A tryptophan on a helical face of the target, an HPt domain-containing protein from an unclassified Arthrobacter, lay between the two variable domains of an antibody Fv. The structures and binding changes described here were all computed from modelled interfaces, and none was measured.

Target sequence: MPLVDPVVLQDLEDELGQPDLVTNFAKDYVRLWEQRERRLIASLANQDRAAALDAVISLKVSSTMVGALRLAGLAQALESAVRRGDLGGGFFPELISAHGWATVNELRAQYLQHRG

Starting Fv, numbered sequentially along each chain: VH: QVQLTESGPGLVAPSQSLSITCTVSGFSLTNYIVHWVRQPPGKGLEWLVVIWYNGSTNYNSALKSRLSISKDNSKSQVFLKMNSLQTDDTAMYYCARGFSADYWGQGTTLTVSS VL: DIELTQSPATLSVTPGDSVSLSCRASQSVSRRLHWYQQKSHESPRLLIKYADILESGIPSRFSGSGSGTDFTLSINSVETEDFGMYFCQQNYDTPWTFGGGTKLEIK

This is the structural model for those sequences.
């Protein structure tokens, strides 16, 4: 079962008529993933609720746009926990980090490998 | 309280197979990955394999032909099997939890000797 | 495989000294570099994750820095409980390799 829904990016290419823009967006997602992940982990470690919300919402939105729907769902769950004041996040930060690694590798290998 | 405990045979003859169990508590195997890492006496750490919460696996390619990992979520157990043991497989074997390996078991010693 | 080279192999210090331990990767691992302490006859203990994030419960005298290929673990004012082995590990690309370690020992 793929972690990245290939239809999401293909639909975006079809709608915009500019495949290079969509390819660049996917490349940026891969390049920035670790920065987003780090912002999230650091904000939770610092008990900084506003930073944690910003980080997890950014991660959720960008993951949705590239079709990483499992990761977006995990981010949604963590966002809800942070809004309730649970800055430890339970197991969600672990799942987000692990899924992020796998998602970025899948996106790199299956969408970006054949695109300039 | 998060805890991992390795158990294994201790001593095994060359060419035989190893089976080691990691029993976990304080967390669910459906929410965390588990690694196996080994350490030969007086030497550094060698990463062996990971099993993901969904059962997917990544193996150290140098050892992949001899390694197998599986788990039973309901028993909170992860299983490492290694075939065709040689004396240089003698090591402490650890299981560890999580992408950044935040909890480790105490390890179990395997000695491969005739 | 991504090779991690730790230096120095051994670092002899007096309690109260401040020290830095190096880990160099053979290719970029971004910030996916983690530091562990291992005392004699004990399991490894996570100190620093993602290059510079201190693990909960670890004393603030430990800090990490770096990204890409060059990483540093710093210990400000070494205490007697800090002596032991220190390993770096990357989880950027499988196999998730460890460095060879730095032994921190009393002078």
């Amino acid at each position: 079962m793929p972690l990245v829904d290939p239809v999401v990016l293909q639909d975006l290419e079809d709608e915009l008529g500019q495949p290079d823009l969509v390819t660049n967006f996917a490349k940026d997602y891969v390049r920035l993933w670790e920065q987003r992940e780090r912002r999230l982990i650091a904000s939770l470690a610092n008990q900084d609720r506003a930073a944690a919300l910003d980080a997890v919402i950014s991660l959720k939105v960008s993951s949705t746009m590239v079709g990483a729907l499992r990761l977006a769902g995990l981010a949604q769950a963590l966002e809800s926990a942070v809004r309730r004041g649970d800055l430890g996040g339970g197991f969600f930060p672990e799942l987000i980090s692990a899924h992020g690694w796998a998602t970025v590798n899948e996106l790199r290998a299956q969408y970006l490998q054949h695109r300039g | 309280q998060v805890q991992l405990t390795e158990s294994g045979p201790g001593l095994v003859a060359p060419s035989q197979s190893l089976s080691i169990t990691c029993t976990v508590s304080g967390f669910s195997l459906t929410n965390y990955i588990v690694h196996w890492v080994r350490q030969p006496p007086g030497k550094g750490l060698e990463w062996l394999v990971v099993i993901w919460y969904n059962g997917s696996t990544n193996y150290n390619s140098a050892l992949k032909s001899r390694l197998s990992i599986s788990k039973d979520n309901s028993k909170s157990q992860v299983f490492l099997k290694m075939n065709s043991l040689q004396t240089d497989d003698t090591a402490m074997y650890y299981c560890a939890r999580g992408f950044s390996a935040d909890y480790w078991g105490q390890g179990t010693t395997l000695t491969v000797s005739s | 495989d991504i090779e991690l080279t730790q230096s120095p192999a051994t670092l002899s210090v007096t309690p109260g000294d401040s020290v830095s331990l190096s880990c160099r990767a053979s290719q970029s691992v971004s910030r996916r570099l983690h530091w562990y302490q291992q005392k004699s006859h004990e399991s490894p203990r996570l100190l620093i994750k993602y290059a510079d994030i201190l693990e909960s419960g670890i004393p603030s005298r430990f800090s990490g820095s770096g990204s890409g290929t060059d990483f540093t673990l710093s210990i400000n004012s070494v205490e007697t409980e800090d002596f032991g082995m220190y390993f770096c590990q990357q989880n950027y690309d499988t196999p998730w390799t460890f460095g060879g370690g730095t032994k921190l020992e009393i002078k």

That tryptophan, target W101, was surrounded by heavy-chain W52 and F99 and light-chain R32, T94 and W96. On one side, the heavy chain covered target F91, E94, L95, A98 and H99. On the other, the light chain met target E34, E37, R38 and I41. Each round mutated the parent sequence, meaning the best design up to that point, and was compared with it.

In round 1, heavy-chain I33M was predicted to weaken binding greatly. The CDR-H1 isoleucine had only grazed target E94 and A98, yet with methionine the Fv could not be placed reliably. Such light contacts did not explain so large a loss, and the parent was kept.

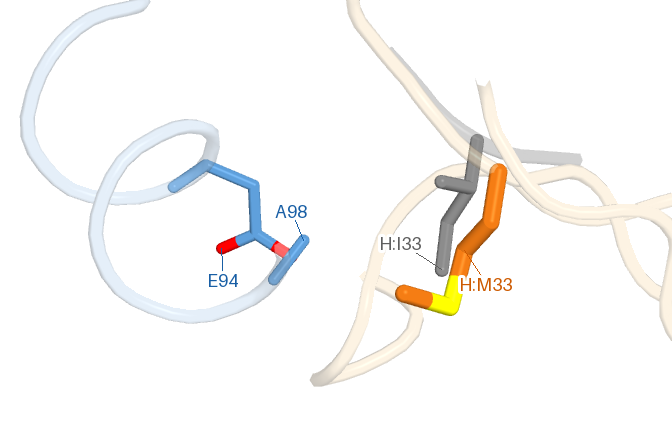
Heavy-chain I33M near target E94 and A98, with the old side chain gray, the new one orange and target residues blue, as in all the close-ups. Here and below, any dashes link polar atoms that lie close in one sampled model; a bond that most other predictions lack is treated as absent in the text.

Round 2 made heavy-chain Y32T, and the predicted effect was strongly negative. The tyrosine had rested against target F91 and E94, whereas the variant had no dependable binding mode. A short, branched threonine probably could not replace the broad surface of the ring.

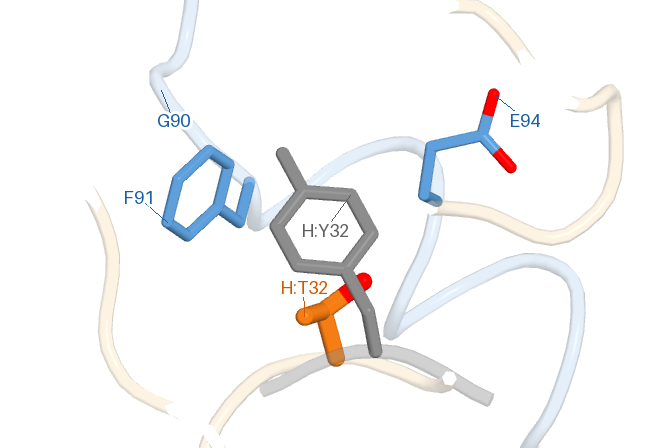
Heavy-chain Y32T beside target G90, F91 and E94.

Heavy-chain G98L with light-chain D52S, in round 3, was predicted to destabilize the complex severely. The CDR-H3 glycine had lain at the edge of target E94, and the CDR-L2 aspartate had formed a salt bridge with target R38. No convincing complex emerged. Added bulk or lost charge could have been responsible.

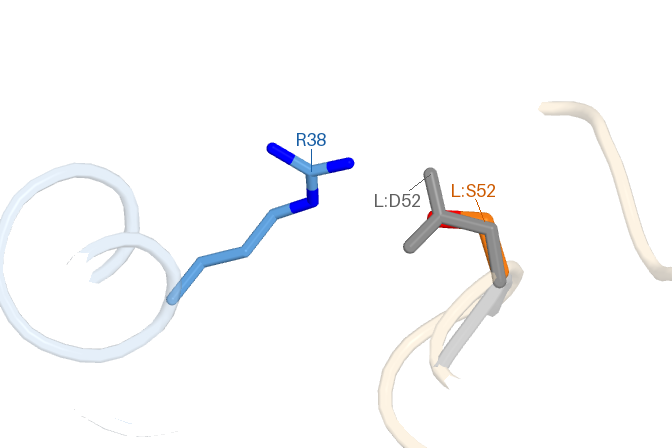
Light-chain D52S near target R38, with the variant laid onto the parent's pose.

Round 4 combined heavy-chain I33L with light-chain D52E/N91V, and predicted binding was sharply reduced. The parent's light contacts at heavy-chain I33, its salt bridge to target R38 and the backbone hydrogen bond from light-chain N91 to target W101 gave way to an uncertain placement. Glutamate preserved the charge, but even conservative changes can alter reach and shape. The starting sequence remained the parent.

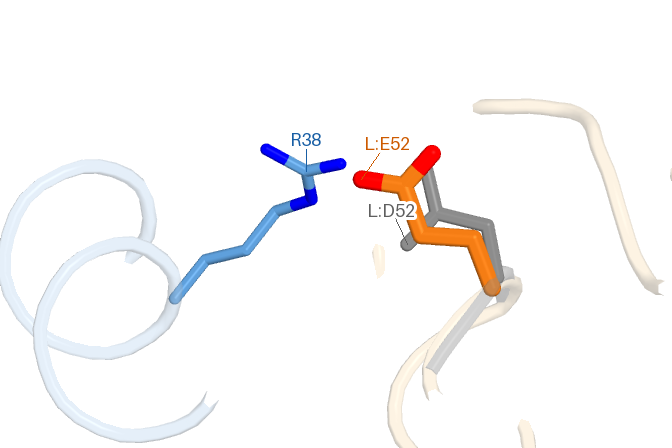
Light-chain D52E near target R38, with the variant laid onto the parent's pose.

In round 5, heavy-chain Y53D was predicted to strengthen binding greatly. Like the tyrosine, this CDR-H2 aspartate packed against target L95 and H99 and hydrogen-bonded to H99, but it also formed a salt bridge with target R70. Nearby, heavy-chain I33 settled against target A98, and heavy-chain W52 against target H99. A small acid apparently suited this basic neighbourhood better than a bulky ring, and the variant became the parent.

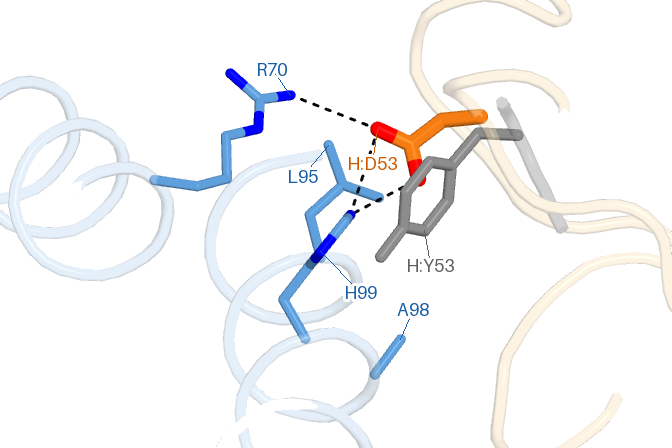
Heavy-chain Y53D among target R70, L95, A98 and H99.

Round 6 paired heavy-chain D53Y with light-chain I53L and was predicted to impair binding markedly. Restoring the tyrosine removed the bridge to target R70 and the packing just gained by heavy-chain I33 and W52. The light-chain leucine touched target I41 as isoleucine had, so the reversal was the likelier cause.

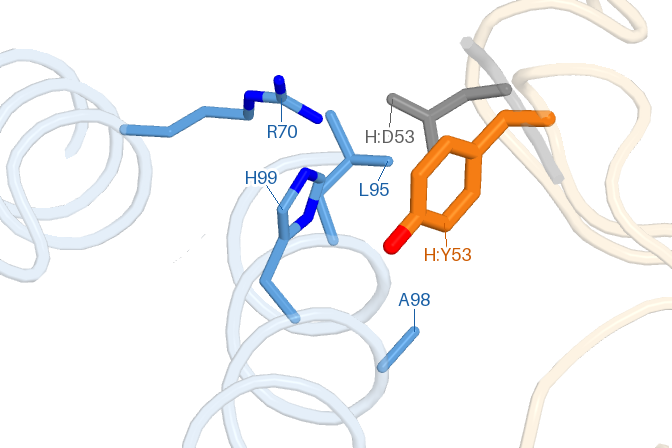
Heavy-chain D53Y among target R70, L95, A98 and H99.

For heavy-chain I33A, in round 7, the predicted effect was large and negative. Isoleucine had packed against target A98 in this parent, and with alanine the complex could not be modelled with confidence. Lost packing was one possible reason, though the contacts did not establish it.

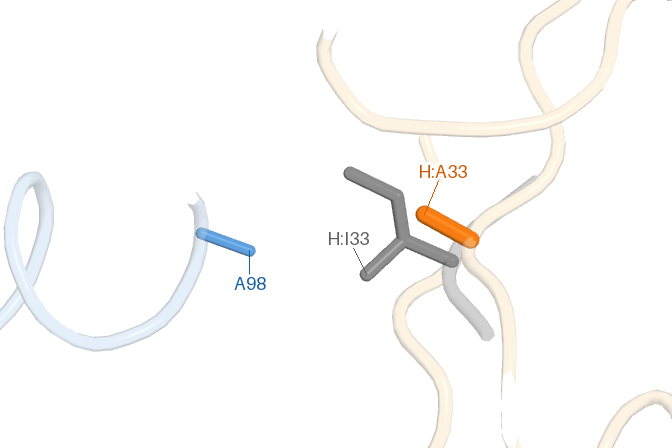
Heavy-chain I33A next to target A98.

Heavy-chain N31V, in round 8, was predicted to weaken binding substantially. The asparagine had leaned on target F91, and the valine variant found no clear position. Valine might seem a natural partner for phenylalanine, but its branching may have fitted this CDR-H1 position poorly.

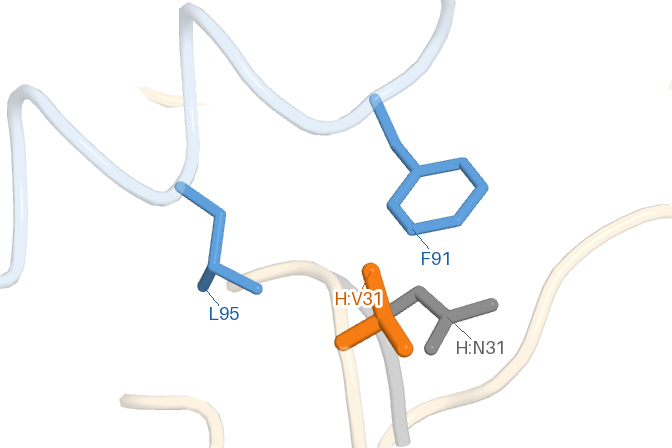
Heavy-chain N31V near target F91 and L95.

Round 9 introduced heavy-chain Y32K/F99H, and predicted binding was greatly reduced. The tyrosine had covered target F91 and E94. The CDR-H3 phenylalanine had packed against target S97, A98 and W101 while its backbone hydrogen-bonded to E94. With both replaced by more polar residues, no reliable arrangement remained, plausibly because too much nonpolar surface was lost. The round 5 design stayed the parent.

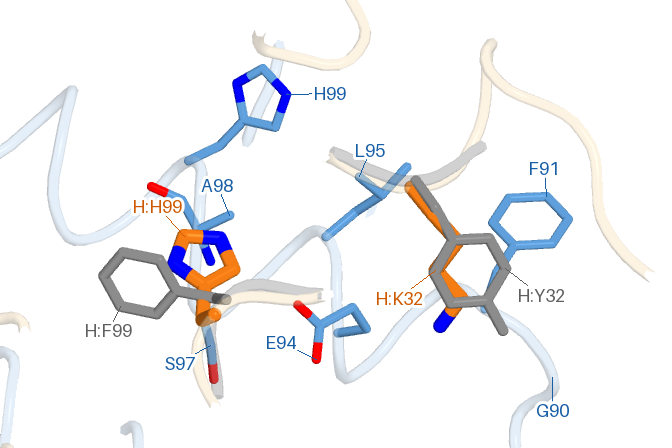
Heavy-chain Y32K/F99H with target G90, F91, E94, L95, S97, A98 and H99, the variant laid onto the parent's pose.

In round 10, heavy-chain S100L with light-chain Y50F was predicted to improve binding. The CDR-H3 leucine, like the serine, merely brushed target E94. The CDR-L2 phenylalanine kept the packing on target E37 and I41 but gave up the hydrogen bond to target S97. Heavy-chain I33 and D53 also lost packing on target A98 and H99, respectively. These contacts did not explain the gain, and both mutations were carried forward.

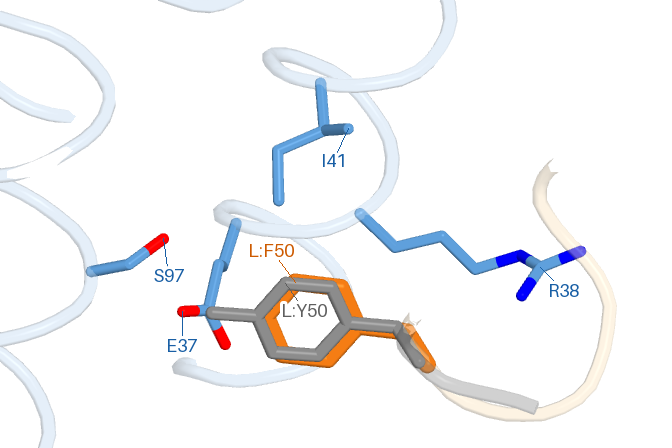
Light-chain Y50F among target E37, R38, I41 and S97.

Round 11 tested heavy-chain I33A on the new parent, where it was predicted to destabilize the complex severely. Here isoleucine only skimmed target E94, yet the alanine variant again lacked a trustworthy placement. Lost packing on target A98 therefore could not be the whole explanation.

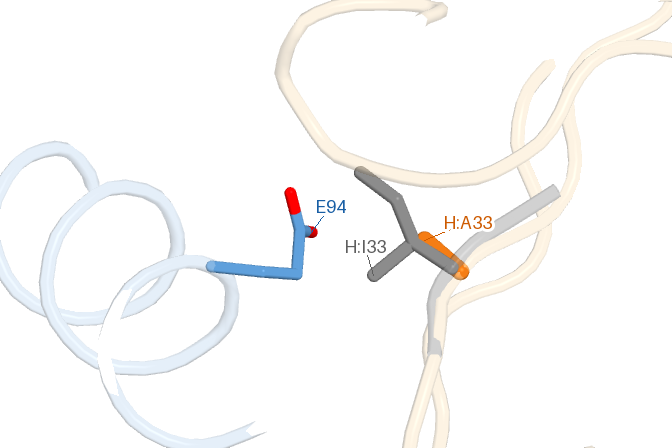
Heavy-chain I33A near target E94, with the variant laid onto the parent's pose.

Light-chain R32Q/F50L/D52M, in round 12, was predicted to impair binding heavily. Glutamine still touched target W101 but lost the arginine's salt bridges to target E34 and E37. Leucine left target E37 and I41 for W101, and methionine made no steady contact in place of the bridge to target R38. The Fv shifted, loosening heavy-chain W52 from target W101 and heavy-chain F99 from target S97, and the hydrogen bond from light-chain S30 to target E34 disappeared. Together, the paired charges and the ring had probably kept the light chain in register.

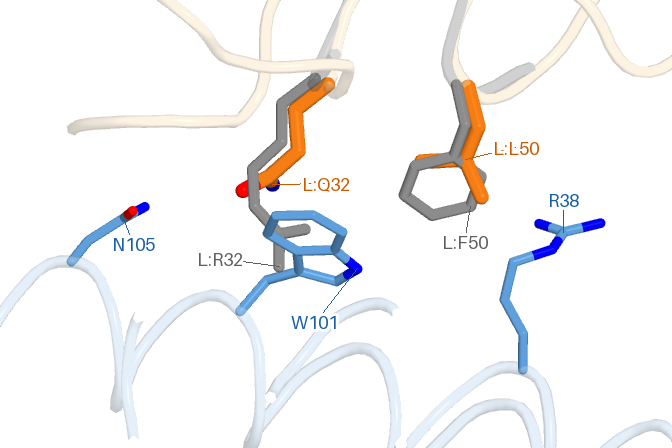
Light-chain R32Q/F50L with target R38, W101 and N105, the parent laid onto the new pose.

Round 13 joined heavy-chain I33A to light-chain R31M/W96F, and predicted binding was improved. The alanine's backbone hydrogen-bonded to target E94, which isoleucine had hardly touched. In CDR-L1, methionine packed against target R38, where arginine had put two positive charges close together. In CDR-L3, phenylalanine kept the contact with target W101. Light-chain S30 traded its hydrogen bond to target E34 for packing, heavy-chain W52 left target H99, and heavy-chain D53 lost its bridge to target R70.

Relief of charge repulsion was a plausible contributor, but no mutation could be credited individually. Since I33A alone had twice been strongly unfavorable, its effect seemed to depend on its companions. All three entered the parent sequence.

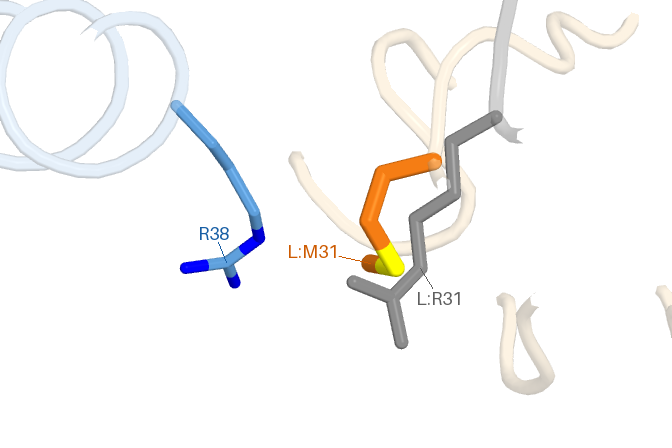
Light-chain R31M beside target R38.

In round 14, light-chain F50G/N91G was predicted to weaken binding drastically. The phenylalanine had covered target E37 and I41, while the asparagine by then scarcely reached target W101. The variant yielded no credible complex. Glycines probably removed useful packing and made the loops more flexible.

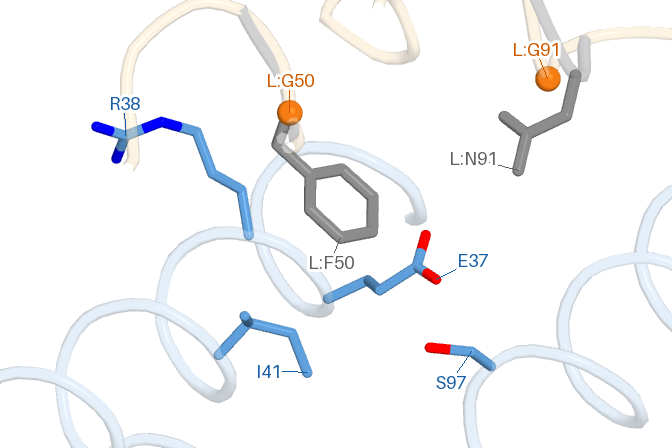
Light-chain F50G/N91G with target E37, R38, I41 and S97, the variant laid onto the parent's pose.

With light-chain Y92R/T94S, in round 15, predicted binding was essentially unchanged. Arginine kept the backbone hydrogen bond to target W101 and gained packing and a salt bridge with target E34, but it replaced the tyrosine's hydrogen bond to target R108 with a like-charge encounter. Serine still touched target W101. Light-chain S30 returned to hydrogen bonding with target E34, and light-chain I53 lost contact with target R38. Gains and losses may have cancelled, and the parent was retained.

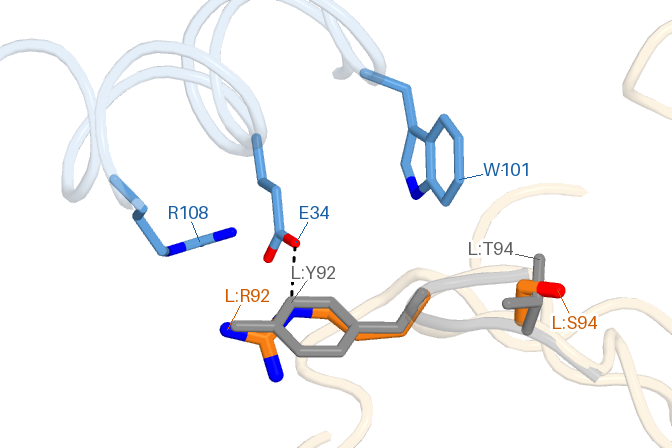
Light-chain Y92R/T94S near target E34, W101 and R108.

Round 16 combined heavy-chain F99N with light-chain S30N/D52Q, and the predicted effect was strongly negative. These residues had supplied the ring against target S97, A98 and W101, packing on target E34, and the bridge to target R38. The variant's placement was unresolved, and losing either the ring or the charge could have accounted for that.

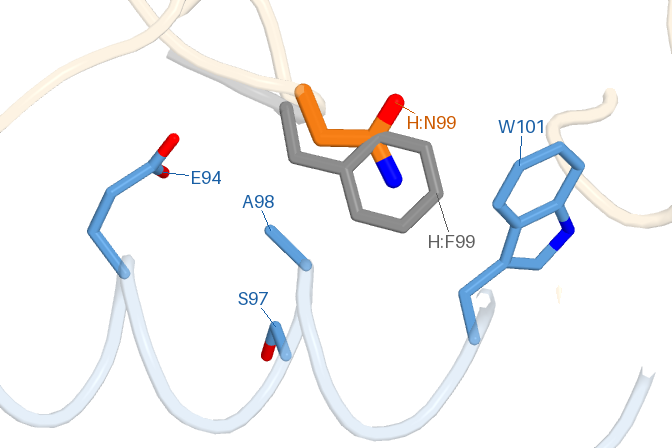
Heavy-chain F99N with target E94, S97, A98 and W101, the variant laid onto the parent's pose.

Light-chain Y92H, in round 17, left predicted binding about the same. Histidine hydrogen-bonded to target E34 instead of R108, and light-chain S30 again switched from packing to hydrogen bonding with target E34. The backbone bond to target W101 survived, which may explain why this position tolerated different side chains. The mutation was not adopted.

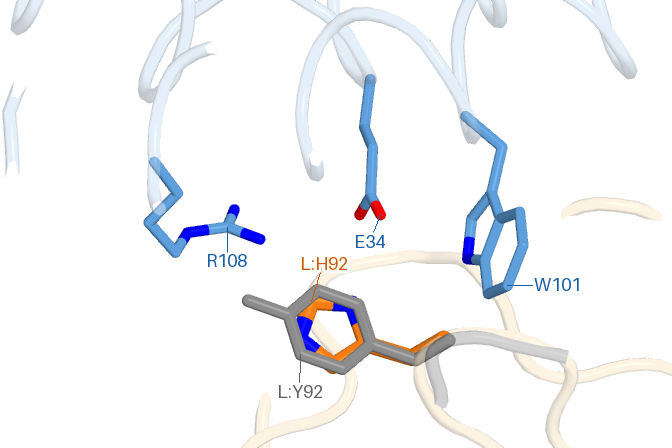
Light-chain Y92H near target E34, W101 and R108.

In round 18, light-chain F50Y had a neutral predicted effect. Tyrosine kept the packing on target E37 and I41, reached target R38, and added hydrogen bonds to target E37 and S97. The hydroxyl perhaps gained only what it cost to remove it from water. This hinted that heavy-chain S100L had mattered in round 10, although that mutation was never tested alone. The parent was kept.

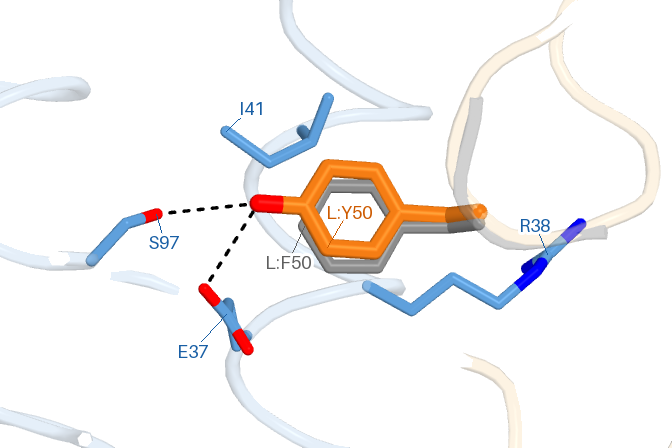
Light-chain F50Y among target E37, R38, I41 and S97.

The best design overall was that of round 13, carrying heavy-chain I33A/Y53D/S100L and light-chain R31M/Y50F/W96F. Its interface was modelled with confidence, and it was predicted to bind far more strongly than the starting Fv.

Final sequence: VH: QVQLTESGPGLVAPSQSLSITCTVSGFSLTNYAVHWVRQPPGKGLEWLVVIWDNGSTNYNSALKSRLSISKDNSKSQVFLKMNSLQTDDTAMYYCARGFLADYWGQGTTLTVSS VL: DIELTQSPATLSVTPGDSVSLSCRASQSVSMRLHWYQQKSHESPRLLIKFADILESGIPSRFSGSGSGTDFTLSINSVETEDFGMYFCQQNYDTPFTFGGGTKLEIK

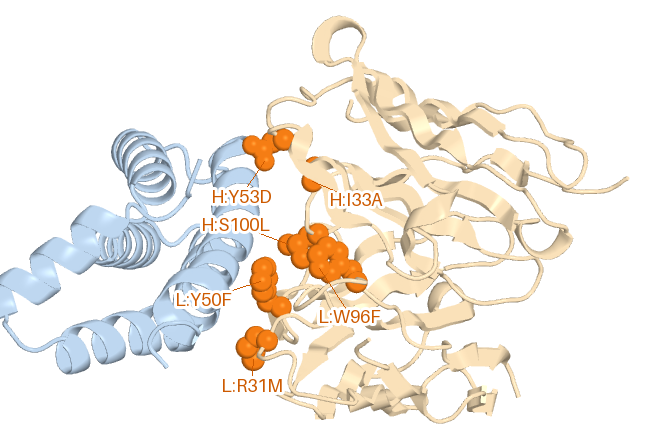
The whole final complex, with the target pale blue, the binder pale orange and the side chains that differ from the start as orange spheres.

Taken together, the predictions favored aromatic rings against the target's helices: heavy-chain W52 and F99 and light-chain F96 around target W101, heavy-chain Y32 on target F91 and E94, and either phenylalanine or tyrosine at light-chain 50 over target E37 and I41. The clearest single gain came from a small acid at heavy-chain 53, beside target H99, although its bridge to target R70 did not persist. On the charged flank, the favored pattern was light-chain R32 facing target E34 and E37, with light-chain D52 and an uncharged residue at light-chain 31 facing target R38. Those preferences were inferred from combined mutations. Light-chain 92 accepted tyrosine, histidine or arginine while its backbone held target W101.

The predictions disfavored small or polar replacements for heavy-chain Y32 and F99, loss of the ring at light-chain 50, and combinations that altered the light chain's salt bridges. They also disfavored valine at heavy-chain 31 and the lone substitutions tried at heavy-chain 33, where alanine was favorable only in combination.